# Mutating a nanobody against a YbjN domain-containing protein

The target is a YbjN domain-containing protein from Acetobacteraceae.

Target sequence: MTETQQDIQEFYRKIVESELGSIAGTDEDGDIFFNVPDAGRFYILLEDGDPSYFRMGIFNIISRKSFGVPLLEFFTVINEFNRLRKVTKHWAREQDGDHLVCITIEAFLNDSKKLPDEGVLRATIERCFAILNNSGHELAERLGELSKQFEQKPDFIRLADADPIGSA

Starting nanobody, numbered sequentially along the chain: QVQLVESGGGLVQAGGSLRLSCAASGITFSINNSGWYRQAPGKERELVAGILAFGGLTYYADSVKGRFTISRDNAKNTVYLQMNSLKPEDTAVYYCAALDASIDGYAYWGQGTQVTVSS

This is the structural model for those sequences.
């Protein structure tokens, strides 16, 4: 029996809604998202041709410029989190001279041709929801502590992330 | 269409207080991180305060800690900046910003509100 991509999307979407009690939507790329007040916006990113490749993430949760941390020290903390934290991948995308932190979790939940077992998917979503929020919070605290060091050393610290004259 | 509208700026004596408001449409502060920046004449734009969707956690520039408080009202979709013990060096245009949590999202900015602190 062949599952369509829409059937796979609906399988995931229904499980998100039943497990988390949240209304889930689908964006124009076919990715599932759901909004949790006071926690954020979450995505489940579906892989064409692999219904059991699980990807869950939160995006643009931290701005490097908002914390005033230079590039080297910012990515040193990102690398530290990736070395020491289980299951999470912390990364940043460049946007208009800023760096926006994203956190993703990826896993294989079954054979590449099969849907995940429902019980496994429910448990995975619940645990990843908690881990993503906790890691995001801990990263913000770590960057907040780090930023204090650089407000006392403006000239040397600011060279790499100074805005050009007239840029926002 | 995302729109951020700042209000509450004005002229105030040193040691006084102001409360800035940022009302949003098209973006929701309970799921998107936000903050306040400021820019004084001849200076670079700088962070003032931020608030995360997650747990409403806050962070501040050292220059404003203990004097400024950022807060969020989810029912009104509004972020506030309470500014106390104002100093002339706080004089700037204050901008609200929000980080869109969609995959291809970016930061949105308001048009700014002027705060002038006279000695």
């Amino acid at each position: 029996m062949t599952e369509t991509q829409q059937d796979i999307q609906e399988f995931y979407r229904k499980i998100v809604e039943s497990e988390l009690g949240s209304i889930a939507g689908t964006d124009e790329d076919g990715d599932i998202f759901f909004n949790v007040p006071d926690a954020g916006r979450f995505y489940i990113l579906l892989e064409d041709g692999d219904p059991s490749y699980f990807r869950m993430g939160i995006f643009n949760i931290i701005s490097r410029k908002s914390f005033g941390v230079p590039l080297l020290e910012f990515f040193t903390v990102i690398n530290e989190f990736n070395r020491l934290r289980k299951v999470t991948k912390h990364w940043a995308r460049e946007q208009d001279g800023d760096h926006l932190v994203c956190i993703t979790i990826e896993a294989f939940l079954n054979d590449s041709k099969k849907l995940p077992d429902e019980g496994v998917l429910r448990a995975t979503i619940e645990r990843c929801f908690a881990i993503l929020n906790n890691s995001g919070h801990e990263l913000a605290e770590r960057l907040g502590e780090l930023s204090k060091q650089f407000e006392q050393k403006p000239d040397f610290i600011r060279l790499a992330d100074a805005d050009p004259i007239g840029s926002a | 269409q995302v729109q951020l509208v700042e209000s509450g700026g004005g002229l105030v004596q040193a040691g006084g207080s102001l409360r800035l408001s940022c009302a949003a449409s098209g973006i929701t502060f309970s799921i998107n991180n936000s903050g306040w920046y400021r820019q004084a004449p001849g200076k670079e734009r700088e962070l003032v305060a931020g608030i995360l969707a997650f747990g409403g956690l806050t962070y501040y520039a050292d220059s404003v800690k203990g004097r400024f408080t950022i807060s969020r009202d989810n029912a009104k979709n509004t972020v506030y900046l309470q500014m106390n013990s104002l100093k002339p060096e706080d004089t700037a245009v204050y901008y609200c910003a929000a980080l869109d949590a969609s995959i291809d999202g970016y930061a949105y900015w308001g048009q700014g509100t002027q705060v002038t602190v006279s000695s």

Every structure and binding effect described here is computed rather than measured.

## Ala101Val and Ser102Thr

What happens when these CDR3 neighbors both become branched? Predicted affinity decreases sharply. Ala101 rests against target Arg41, whereas valine only grazes that area. Thr102 keeps the backbone hydrogen bond to target Asn60, but the nanobody shifts and its Ile103 loses a backbone bond to target Tyr43. Branching may disturb the loop's fit. The starting nanobody remains the working design.

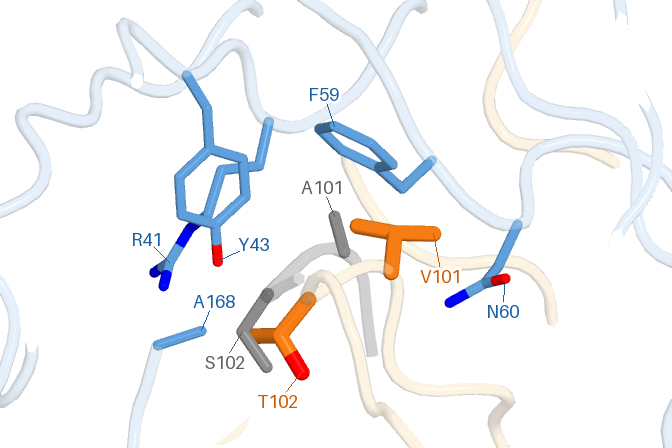
Ala101Val and Ser102Thr near target Arg41, Tyr43 and Asn60, with old side chains gray, new ones orange and target residues blue. The close-ups each come from a single predicted structure, whose polar contacts are dashed; the discussion ignores those that don't recur across predictions.

## Ala53Gly and Gly55Arg

How does CDR2 respond to losing a methyl group and gaining an arginine? The calculation strongly disfavors the pair, finding no reliable binding arrangement. Ala53 has only slight contact, while Gly55 makes a backbone hydrogen bond with target Asp38. Arginine could complement that acid, but glycine may permit a backbone shape that other residues resist.

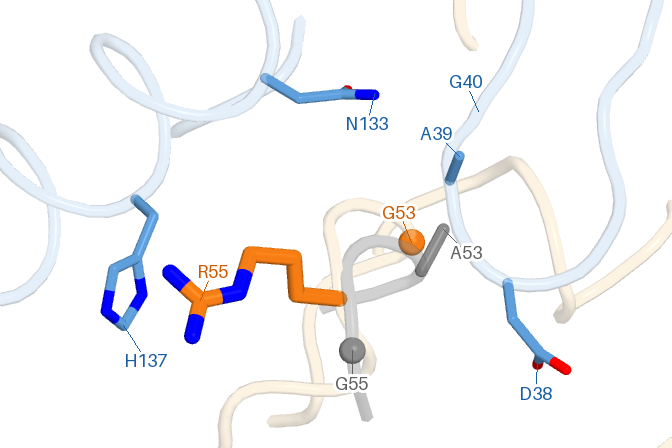
Ala53Gly and Gly55Arg overlaid on the working design's pose, near target Asp38, Ala39 and Gly40.

## Phe54Met and Ile103Val

What about exchanging hydrophobic residues in CDR2 and CDR3? The predicted effect is positive. Phe54 lies against target Ala39, Asn133 and His137; methionine gives up Asn133 and adds Gly136 and Ala140, its flexible chain perhaps following that helix more closely. Val103 retains isoleucine's contacts with target Tyr43 and Phe59 and adds backbone hydrogen bonds to Asn60 and Arg93. The nanobody shifts, and its Asp62 bonds to the backbone of target Gln152. Both mutations enter the working design, with the credit undivided.

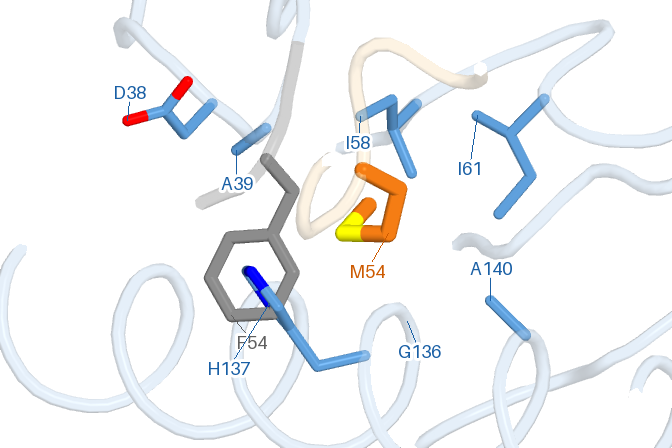
Phe54Met among target Ala39, Gly136, His137 and Ala140.

## Ile31Leu and Met54Ser

How does an isomer swap in CDR1 combine with a small polar residue in CDR2? The variant is predicted to bind much more weakly. Leu31 keeps the contacts with target Asn35 and Gly40. Ser54 forms hydrogen bonds with target Asp38, Asn133 and His137 but no longer covers Gly136 and Ala140. As the nanobody moves, its Tyr37 gains target Ser66, but Ser30 leaves target Pro37, and Leu52 and Leu57 leave target Phe67. The new bonds apparently cannot repay the lost packing.

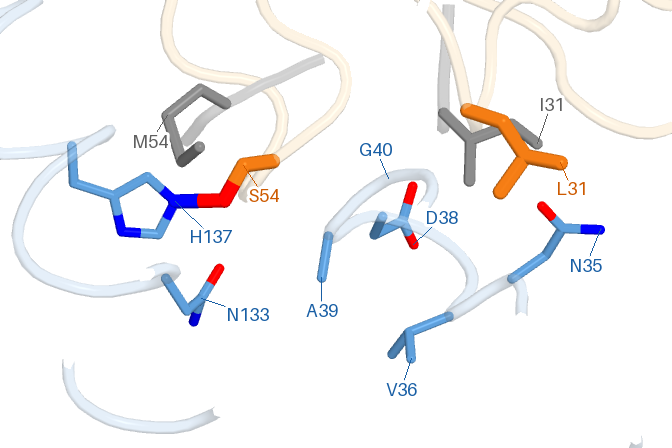
Ile31Leu and Met54Ser beside target Asn35, Gly40, Asn133 and His137.

## Met54Phe and Ala107Asp

What if phenylalanine returns to CDR2 while CDR3 gains an acid? This is computed to be unfavorable. Phe54 fits against target Ala39, Ile58, Ile61 and the helix around His137, though it misses Ala140. Ala107 makes backbone hydrogen bonds with Ala160 and Ala162 near the target's C-terminus, and aspartate finds no lasting partner. Either change could be responsible.

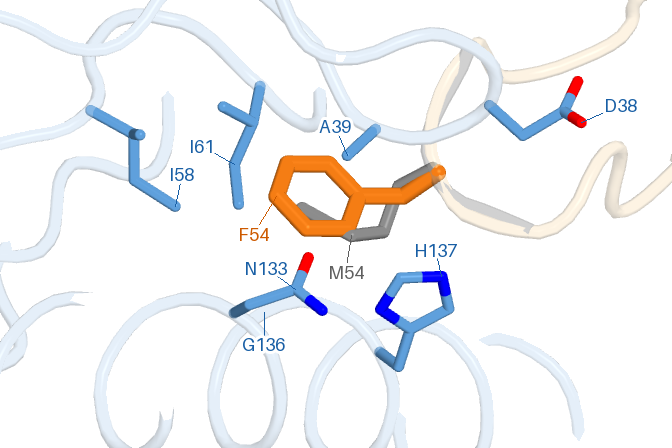
Met54Phe among target Ala39, Ile58, Ile61 and His137.

## Ser30Lys and Ala101Val

What does a lysine in CDR1 do alongside a valine in CDR3? The predicted effect is strongly negative, and no dependable complex emerges. Ser30 nestles against target Pro37 and shares a backbone hydrogen bond with Asp38; Ala101 now only brushes target Arg41, Tyr43 and Phe59. Lysine may be too long for its site, although Ala101Val also appears in an earlier disfavored pair.

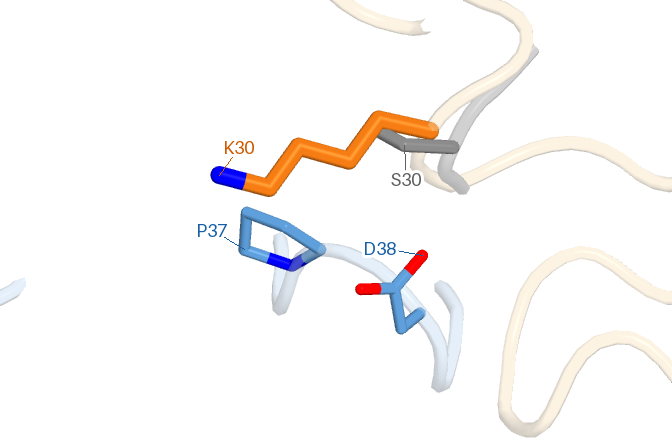
Ser30Lys overlaid on the working design's pose, beside target Pro37 and Asp38.

## Ser30Tyr and Tyr59Phe

Suppose CDR1 gains a ring and a CDR2 ring loses its hydroxyl: what follows? Predicted affinity decreases greatly, leaving the nanobody's placement uncertain. Phenylalanine could in principle preserve Tyr59's packing against target Ser66 and Phe67. Crowding at target Pro37 by Tyr30 is therefore the likelier cause, though unproven.

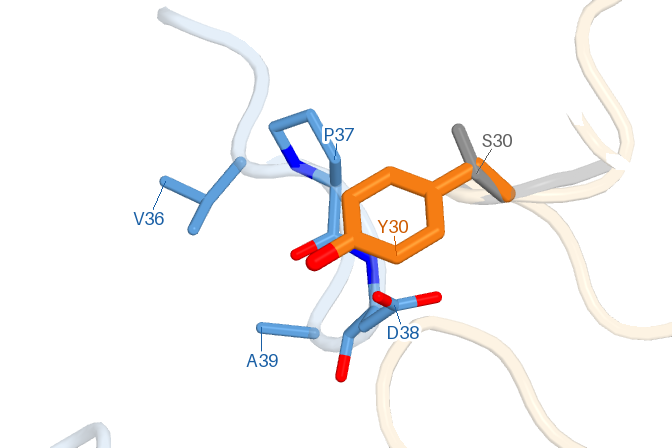
Ser30Tyr overlaid on the working design's pose, along target Val36 to Ala39.

## Tyr59Arg and Tyr106Asn

How do polar replacements for tyrosines in CDR2 and CDR3 fare? The calculation disfavors them. Arg59 still touches target Phe67 and adds a hydrogen bond to Ser147, but loses Ser66. Tyr106 only skims the target's C-terminal stretch, and asparagine has no persistent contact. A flat ring may suit position 59 better than a flexible, charged chain.

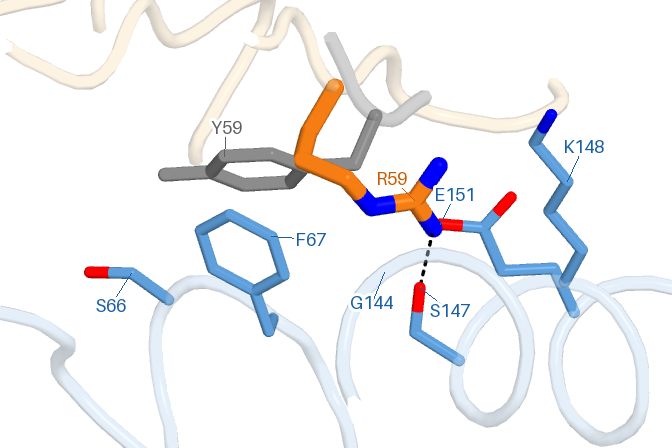
Tyr59Arg near target Ser66, Phe67 and Ser147.

## Asp104Glu and Tyr108Ile

What comes of lengthening an acid and removing a ring in CDR3? Predicted affinity increases. Asp104 scarcely reaches target Arg93, whereas Glu104 makes a backbone hydrogen bond to it, despite approaching the like-charged target Asp29. Ile108 gives up tyrosine's contact with target Ala162. The nanobody resettles, bringing Met54 against target Ile61 and giving Ala101 a backbone bond to target Tyr43. The gain may lie in this overall seating. Both mutations join the working design.

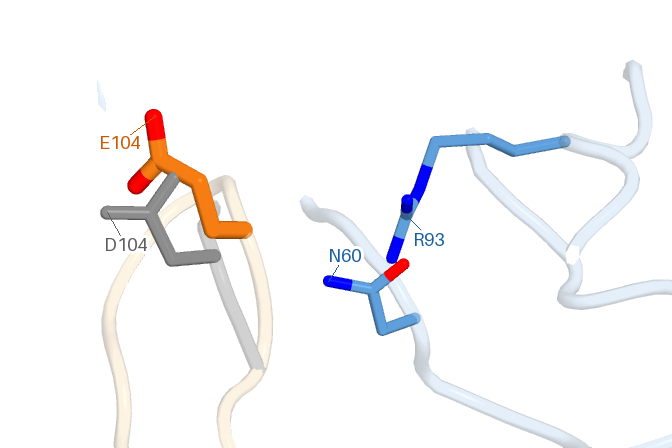
Asp104Glu near target Asn60 and Arg93.

## Ser30Leu and Leu52Met

What is the effect of leucine in CDR1 with methionine in CDR2? It is computed to be very unfavorable, with no convincing bound structure. Leu52 lies against target Phe67, a contact methionine might plausibly keep. Leu30 again puts bulk where serine meets target Pro37 and Asp38, suggesting that size matters there.

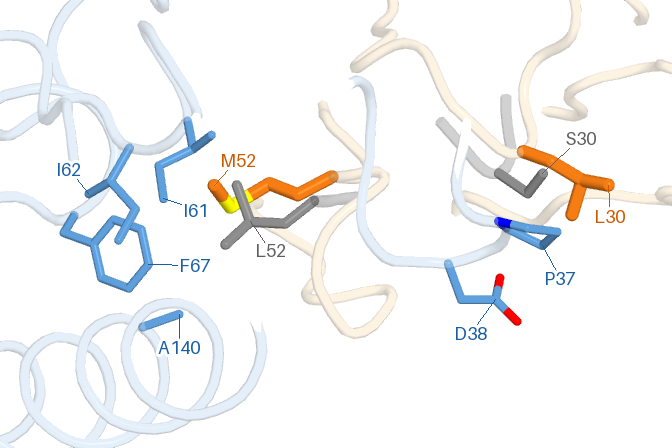
Ser30Leu and Leu52Met with target Pro37, Asp38, Ile62 and Phe67.

## Ser30Phe and Gly105Asn

How does a CDR1 phenylalanine combine with a CDR3 asparagine? Binding is predicted to be far weaker, and the complex is poorly defined. Phenylalanine may crowd the target's Pro37 loop, where serine fits. Gly105 has only a glancing contact with target Asn60, but its flexibility could help shape CDR3.

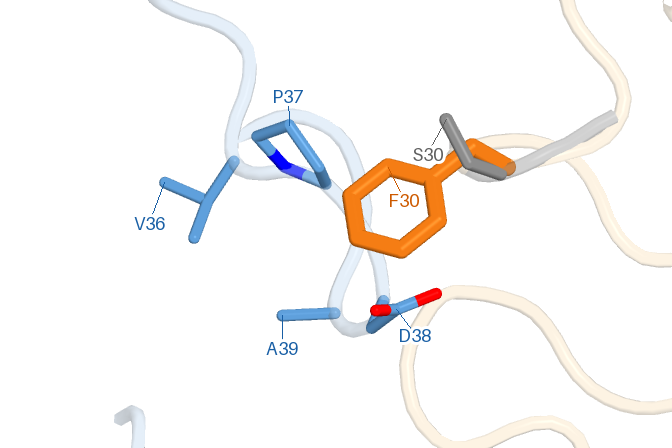
Ser30Phe overlaid on the working design's pose, along target Val36 to Ala39.

## Ala53Thr and Leu57Ile

What do side chains that branch near the backbone do in CDR2? Their predicted effect is strongly negative. Thr53 presses on target Ala39, which alanine hardly touches. Ile57 contacts target Ala140 instead of leucine's partner, Phe67. The nanobody shifts, and its framework Leu47 loses target Ser66. These modest changes in shape seem to loosen the hold on the Ser66–Phe67 patch.

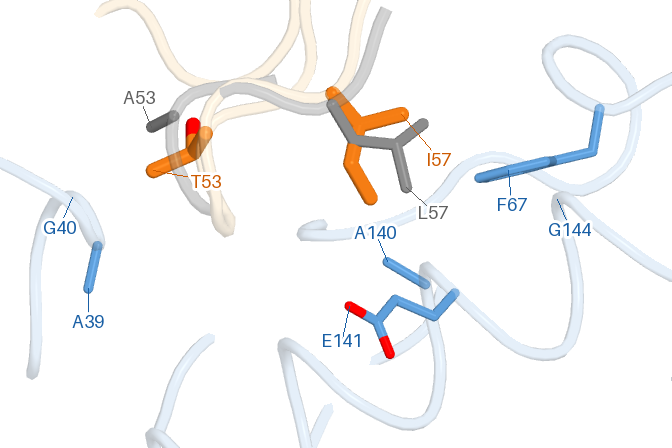
Ala53Thr and Leu57Ile near target Ala39, Phe67 and Ala140.

## Leu52Phe and Leu57Gly

What if one CDR2 leucine grows while another loses its side chain? The calculation strongly disfavors this and cannot place the nanobody with confidence. Both leucines lie against target Phe67. Glycine necessarily removes side-chain packing, and a rigid ring at position 52 may be unable to fill the gap.

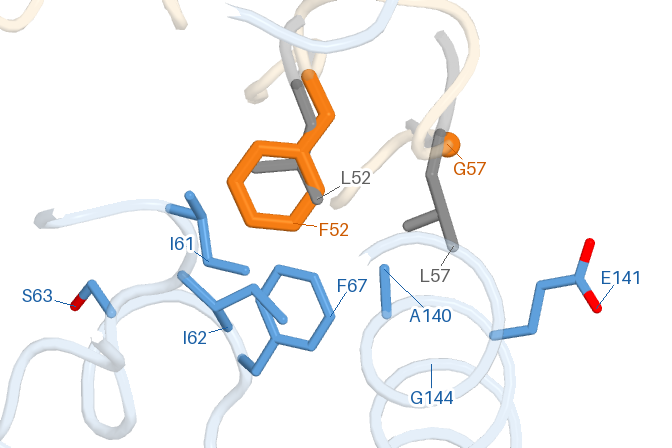
Leu52Phe and Leu57Gly overlaid on the working design's pose, near target Ile62, Phe67 and Ala140.

## Ser30Lys and Tyr59Ser

How does the CDR1 lysine behave with a serine in CDR2? Predicted affinity falls steeply, with no trustworthy bound arrangement. Serine lacks the ring with which Tyr59 covers target Ser66 and Phe67, and lysine replaces the compact residue at target Pro37. Every larger residue at position 30 gives this result, though always with a second mutation.

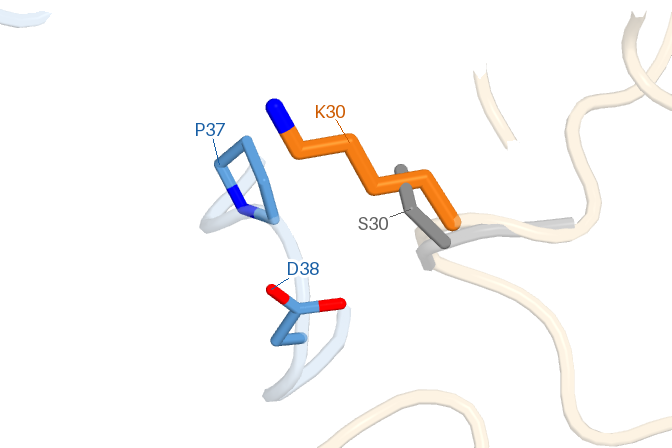
Ser30Lys overlaid on the working design's pose, beside target Pro37 and Asp38.

## Leu57Phe and Tyr59Trp

What happens with larger aromatic side chains in CDR2? The variant is predicted to bind much more weakly. Yet Phe57 keeps target Phe67 and adds Gly144, while Trp59 keeps Ser66 and Phe67. The contacts do not explain the decline.

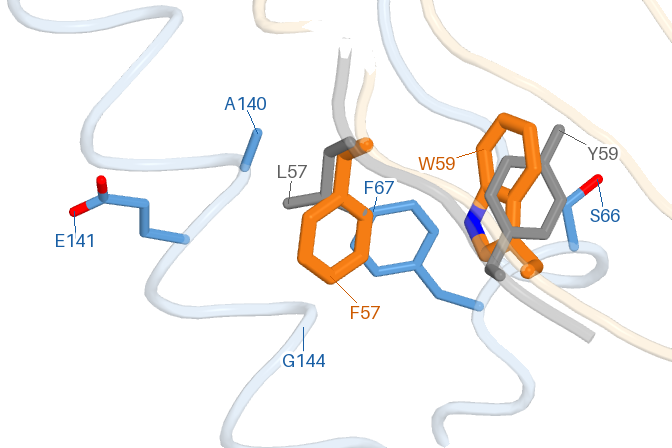
Leu57Phe and Tyr59Trp near target Ser66, Phe67 and Gly144.

## Tyr59Gly and Val103Glu

And what of glycine in CDR2 with glutamate in CDR3? The predicted effect is negative. Gly59 loses target Ser66 and hardly reaches Phe67. Glu103 keeps valine's contacts with target Phe59 and Asn60, but loses Tyr43 and brings its charge near target Asp31. The nanobody's Asn33 and Ser102 gain hydrogen bonds to target Asn60, apparently too little to offset lost packing and repulsion.

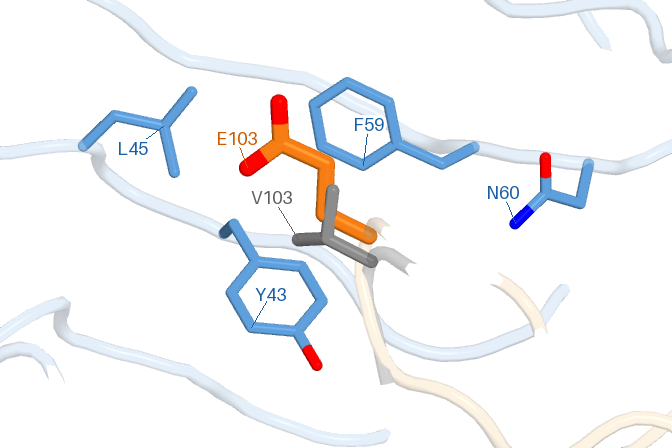
Val103Glu near target Tyr43, Leu45, Phe59 and Asn60.

## What the predictions favor

The best design carries Phe54Met, Ile103Val, Asp104Glu and Tyr108Ile. It is predicted to bind far more tightly than the starting nanobody, with a confidently modelled interface.

Final sequence: QVQLVESGGGLVQAGGSLRLSCAASGITFSINNSGWYRQAPGKERELVAGILAMGGLTYYADSVKGRFTISRDNAKNTVYLQMNSLKPEDTAVYYCAALDASVEGYAIWGQGTQVTVSS

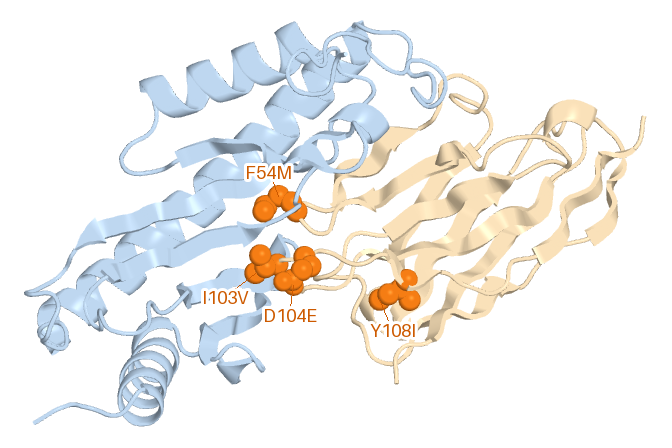
The final complex, with the target pale blue, the nanobody pale orange and side chains that differ from the start as orange spheres.

Because the mutations come in pairs, preferences at single positions are inferences. At the target's Pro37–Asp38 loop, the predictions favor compact nanobody residues that make backbone hydrogen bonds, Ser30 and Gly55, with framework Arg72 supplying a salt bridge to Asp38. Nearby, the nanobody's Ile31 covers target Asn35, Val36 and Gly40.

CDR2 needs well-fitted hydrophobic side chains: flexible Met54 between target Ala39, Ile61 and the His137 helix, Leu52 and Leu57 against target Phe67, and Tyr59 across target Ser66 and Phe67. In CDR3, the predictions favor small Ala101 at target Arg41, nonpolar Val103 against target Tyr43 and Phe59, and Glu104 beside target Arg93, all making backbone hydrogen bonds.

The calculations argue against bulk at nanobody positions 30 and 55, branching at 101 and 102, an acid at 103, resizing the residues around target Phe67, and trading hydrophobic packing for extra hydrogen bonds.